The binder, an antibody Fv, covers a patch of loops, strands and helical surface on a PPC domain-containing protein from an unclassified Bacteriovorax, where charged side chains mingle with hydrophobic ones. All structures and binding outcomes here are computed rather than measured.

Target: MEVKQLTESQFFIRLDRGEKVNETLKKYCIDNDIKCARIHGLGALENVELGYYDYHKDIYSSRLFEKEFELLSMEGNISMMEGEPFVHLHVSLSDEEYRAFGGHMFDGEVAVTVECWIEVFDHTFIRHKGDKDKFRPISFK

Starting design: VH: EVQLQQSGAELVRPGASVKLSCTASGFTFTSYLIHWVKQRPEQGLEWIGRIVPGSGGTRYAPKFQDKATITADTSSNTAYLQLSSLTSEDTAVYYCTRKDRFSFRGLDYWGQGTTLTVSS VL: DIQMTQTTSSLSASLGDRVTISCRASQDISSQLNWYQQKPDGTVKLLIYYADTLQSGVPSRFSGSGSGTDYSLTISNLEQEDIATYFCQQSMTSPLTFGGGTKVEIK

Numbering is sequential along each chain. Antibody residues are marked heavy or light, and all others belong to the target. Each trial mutates the best design so far, called the parent sequence.

The first trial changes heavy aspartate 100 to glutamate and heavy serine 103 to tryptophan, both in CDR-H3. The aspartate grazes Lys134, and the serine rests against Asp133 and Lys134. The variant is predicted to bind far worse and has no reliable pose. The bulky indole may not fit, though either mutation could be responsible.

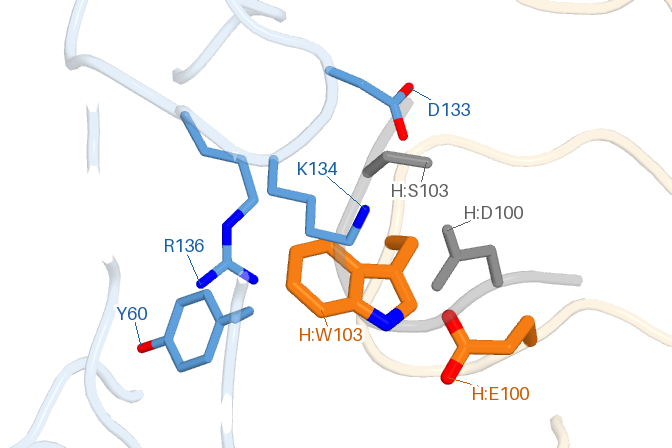
Heavy serine 103 to tryptophan and aspartate 100 to glutamate near Asp133 and Lys134, with old side chains gray, new ones orange and target residues blue. Each close-up shows one of several predicted models, with close polar atoms joined by dashes; the text goes by what most predictions agree on, which may be fewer bonds.

Next come heavy glycine 56 to tyrosine and heavy arginine 101 to tyrosine. The glycine makes no lasting contact, while the arginine forms a salt bridge with Glu49 and a backbone hydrogen bond to Arg136. This pair underperforms badly in silico. No dependable pose emerges, perhaps because tyrosine cannot replace the charge facing Glu49.

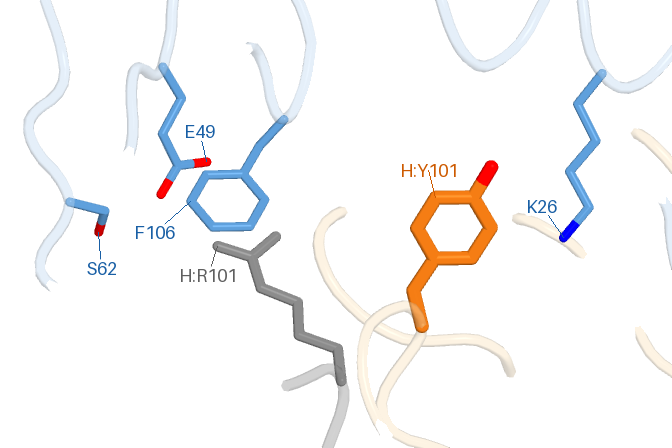
Heavy arginine 101 to tyrosine, with Glu49, Ser62 and Phe106.

Light serine 30 to lysine alters a CDR-L1 residue with no steady target contact. The modelled interaction gets stronger. The lysine lies against Ile126, probably adding hydrophobic contact through its long hydrocarbon stem, and joins the parent sequence.

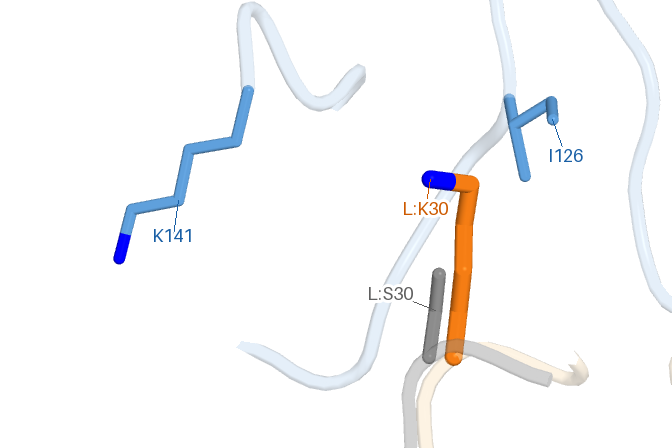
Light serine 30 to lysine, with Ile126 and Lys141.

The fourth trial combines heavy arginine 50 to tyrosine with light serine 94 to lysine. The arginine pairs with Glu84 but sits near the like-charged Lys26; the serine only brushes Gly83. The variant outperforms the parent sequence in silico, and both mutations are kept.

Heavy Tyr50 hydrogen bonds to Lys26 and Glu84. Light Lys94 bridges to Glu84, rests on Gly83 and hydrogen bonds to the Glu82 backbone. Heavy Arg59 also gains a salt bridge with Glu84, while heavy Ser55 loses its hydrogen bond to Glu23. Together, the mutations plausibly relieve repulsion while keeping Glu84 paired.

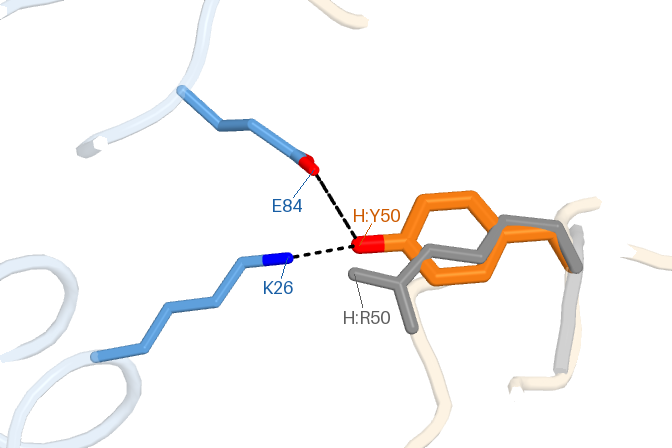
Heavy arginine 50 to tyrosine, with Lys26 and Glu84.

Heavy arginine 59 to leucine is then tried with heavy lysine 99 to histidine. The arginine touches Ile30 and pairs with Glu84, and the lysine pairs with Glu82. Predicted binding is far worse, with no trustworthy pose. Leucine is neutral and histidine mostly so, which likely leaves these glutamates short of partners.

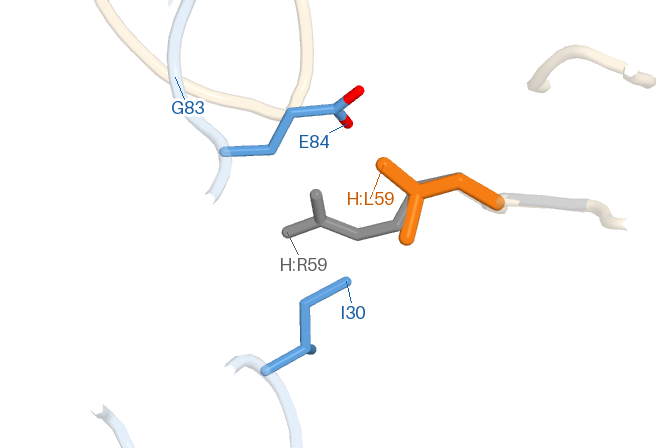
Heavy arginine 59 to leucine, laid onto the earlier pose, with Ile30, Gly83 and Glu84.

Light tyrosine 49 to arginine replaces a framework residue that lies against Asp133 and hydrogen bonds to it. The result is inferior by the score. Arginine forms a salt bridge with Asp133, but despite some new contacts elsewhere, heavy Arg101 loses its bond to Arg136, heavy Ser103 leaves Asp133 and light Lys30 leaves Ile126. The new charge pair apparently fails to repay this rearrangement.

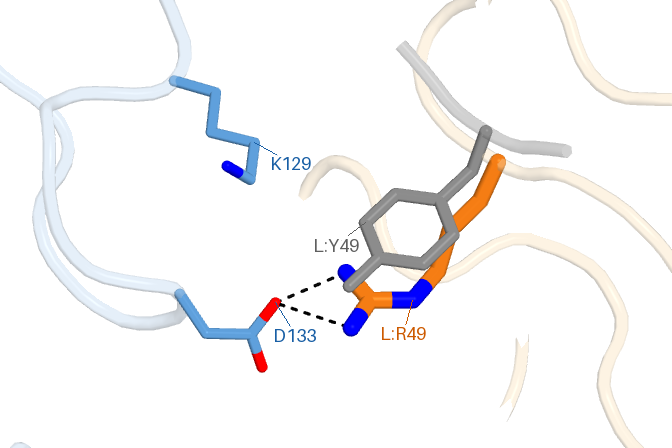
Light tyrosine 49 to arginine, with Lys129 and Asp133.

In the seventh trial, heavy lysine 99 to histidine accompanies heavy phenylalanine 102 to aspartate. The lysine pairs with Glu82, and the phenylalanine nestles against Tyr60, Phe106 and Lys134. The mutations are predicted to destabilize the complex severely, and the pose becomes uncertain. Both variants carrying heavy His99 fare poorly, suggesting that Glu82 needs its positive partner.

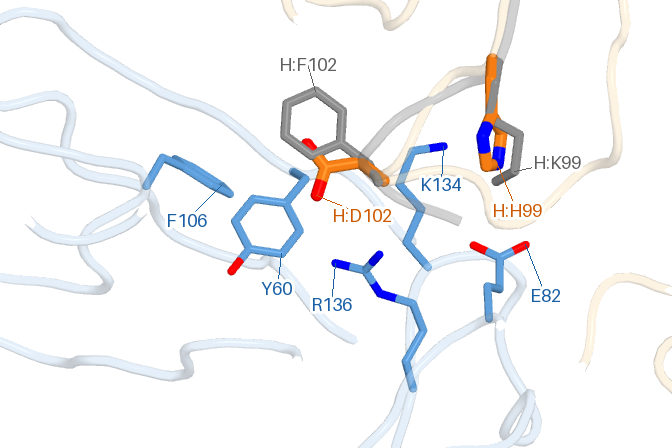
Heavy phenylalanine 102 to aspartate and lysine 99 to histidine, laid onto the earlier pose, with Tyr60, Glu82 and Phe106.

Another combination joins heavy arginine 59 to leucine with heavy phenylalanine 102 to aspartate, altering the contacts with Ile30 and Glu84 and with Tyr60, Phe106 and Lys134. The modelled interaction gets much weaker. The antibody docks differently: the leucine meets Leu64, and the aspartate pairs with Lys26 but approaches the like-charged Glu84. Losing the arginine may help unseat the original pose.

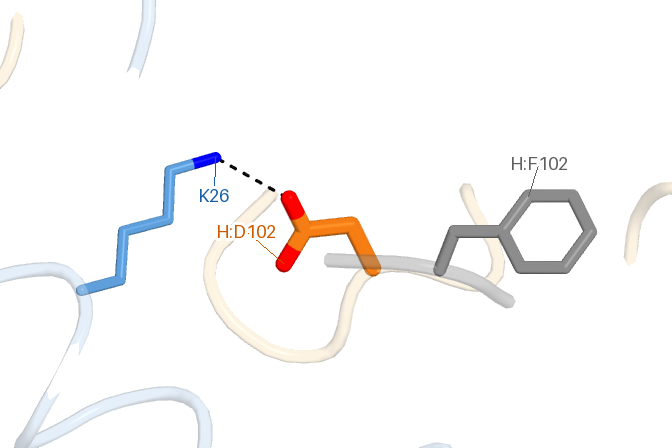
Heavy phenylalanine 102 to aspartate near Lys26, with the old binder laid onto the new pose.

The ninth trial makes heavy serine 55 to aspartate and heavy phenylalanine 104 to methionine. The serine skims Lys20, Glu23 and Asp107; the phenylalanine sits among Met81, Glu82, Arg127, His128, Lys129 and Arg136. The variant is far inferior by the score and finds no convincing pose. Flexible methionine may fill the ring's space poorly, or the aspartate may repel nearby acids.

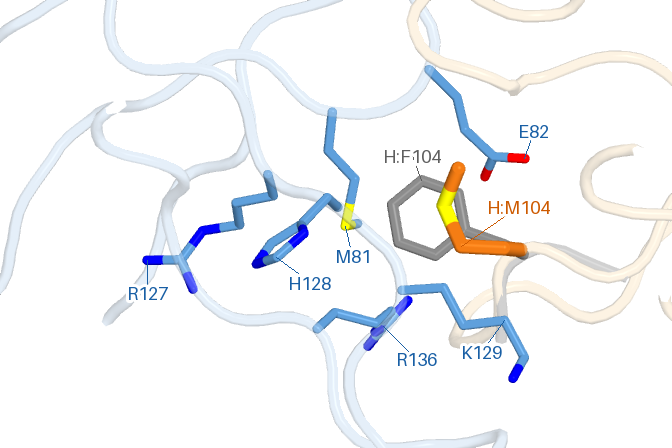
Heavy phenylalanine 104 to methionine, laid onto the earlier pose, with Met81, Arg127, His128 and Arg136.

Heavy aspartate 100 to tyrosine and heavy arginine 101 to histidine change the residues that graze Lys134 and engage Glu49 and Arg136, respectively. The design is predicted to bind much worse. Its placement is unresolved, but histidine probably lacks the reach and charge to hold Glu49.

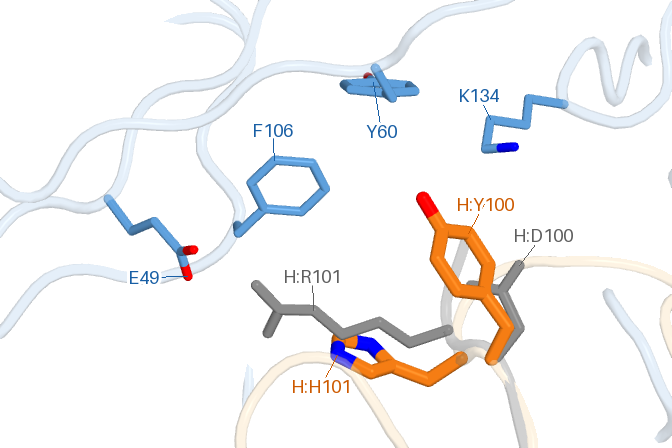
Heavy arginine 101 to histidine and aspartate 100 to tyrosine, laid onto the earlier pose, with Glu49 and Lys134.

Heavy arginine 101 to tyrosine returns, now with heavy serine 103 to asparagine. The arginine holds Glu49 and Arg136, and the serine touches Asp133. In silico, the pair underperforms by a wide margin and yields no credible pose. Every replacement of this arginine accompanies a large loss, which implicates its salt bridge, although none is tested alone.

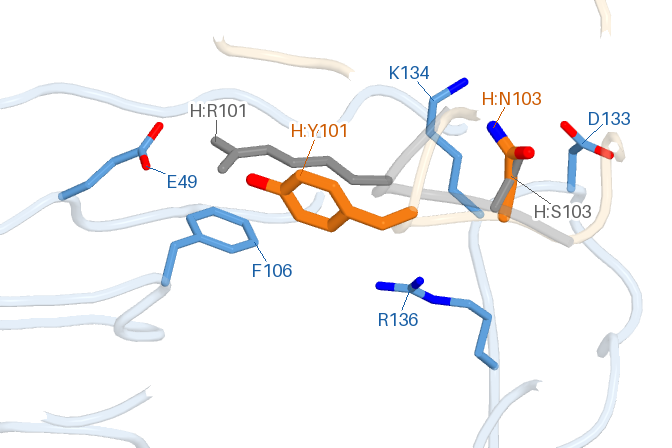
Heavy arginine 101 to tyrosine and serine 103 to asparagine, laid onto the earlier pose, with Glu49 and Asp133.

The twelfth trial couples heavy phenylalanine 102 to aspartate with light lysine 30 to serine. The phenylalanine contacts Tyr60, Phe106 and Lys134, and the lysine contacts Ile126. These mutations are predicted to stabilize the complex, and both enter the parent sequence.

The aspartate keeps the ring's neighbours, and heavy Asp100 gains a salt bridge with Lys134. The restored serine makes no steady contact, and light Tyr50 slips off His128. A more acidic loop may suit Lys134, though neither mutation is isolated. The earlier losses with heavy Asp102 may therefore reflect the mutations accompanying it.

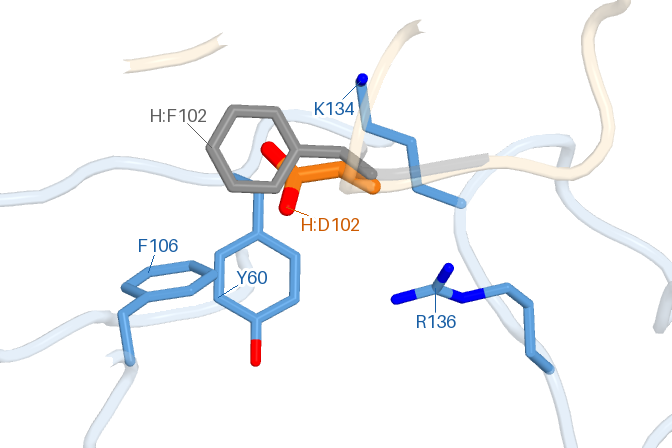
Heavy phenylalanine 102 to aspartate, with Tyr60, Phe106, Lys134 and Arg136.

Heavy aspartate 100 to proline and heavy serine 103 to arginine follow. The aspartate now pairs with Lys134, and the serine lies against Asp133 and Lys134. The modelled interaction weakens sharply, leaving no reliable pose. Proline removes the charge and constrains the backbone, while arginine may crowd its neighbours.

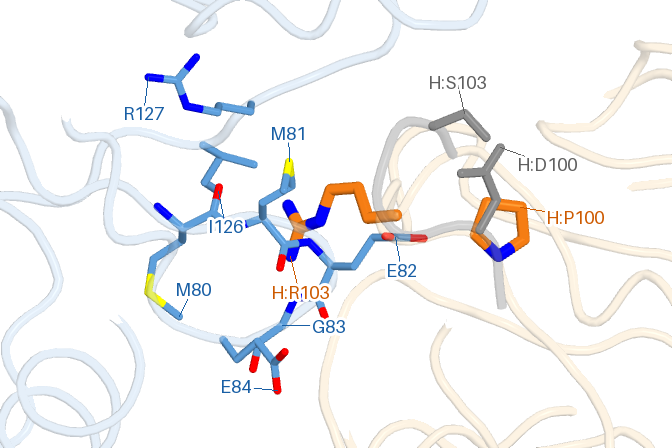
Heavy serine 103 to arginine and aspartate 100 to proline, laid onto the earlier pose, with Met81, Glu82 and Arg127.

Heavy serine 103 to glutamine is tried with light threonine 93 to isoleucine. The serine touches Asp133 and Lys134, while the threonine just reaches Gly83. Binding is predicted to be far worse. The isoleucine still only grazes Gly83, but the glutamine loses Asp133, and heavy Asp100 loses its bridge to Lys134. This hints that heavy position 103 has little spare room.

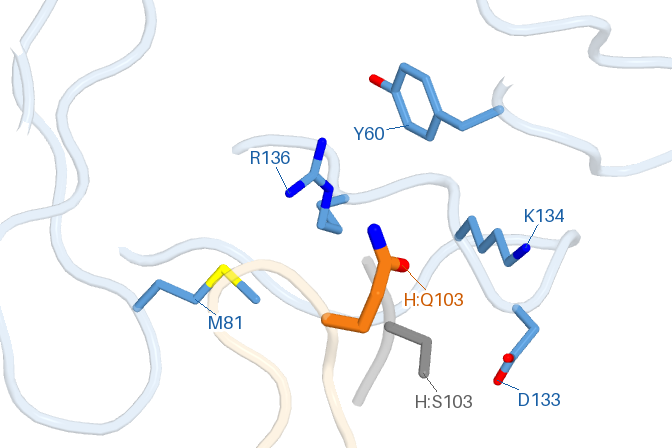
Heavy serine 103 to glutamine, with Asp133, Lys134 and Arg136.

The best design comes from the twelfth trial and carries heavy Tyr50, heavy Asp102 and light Lys94. It is predicted to bind far better than the start, with a confidently modelled interface.

Final design: VH: EVQLQQSGAELVRPGASVKLSCTASGFTFTSYLIHWVKQRPEQGLEWIGYIVPGSGGTRYAPKFQDKATITADTSSNTAYLQLSSLTSEDTAVYYCTRKDRDSFRGLDYWGQGTTLTVSS VL: DIQMTQTTSSLSASLGDRVTISCRASQDISSQLNWYQQKPDGTVKLLIYYADTLQSGVPSRFSGSGSGTDYSLTISNLEQEDIATYFCQQSMTKPLTFGGGTKVEIK

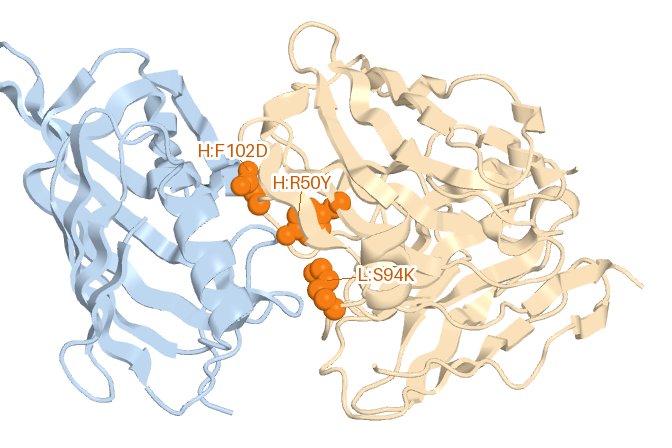
The whole final complex, with the target pale blue, the binder pale orange and side chains that differ from the start as orange spheres.

The predictions favor a binder that matches this surface's charges. Long, positive side chains at heavy 59 and light 94 meet Glu84, and those at heavy 99, 101 and 105 meet Glu82, Glu49 and Asp133, respectively. Aspartates suit heavy 100 and 102 near Lys134. Tyrosines suit heavy 50, between Lys26 and Glu84, and light 49, against Asp133. An aromatic ring at heavy 104 beside a small serine at heavy 103 completes the core.

Though mostly drawn from paired mutations, the predictions argue against enlarging heavy 103, removing those positive charges or placing another near Lys26. A new salt bridge is favored only when the surrounding contacts can accommodate it.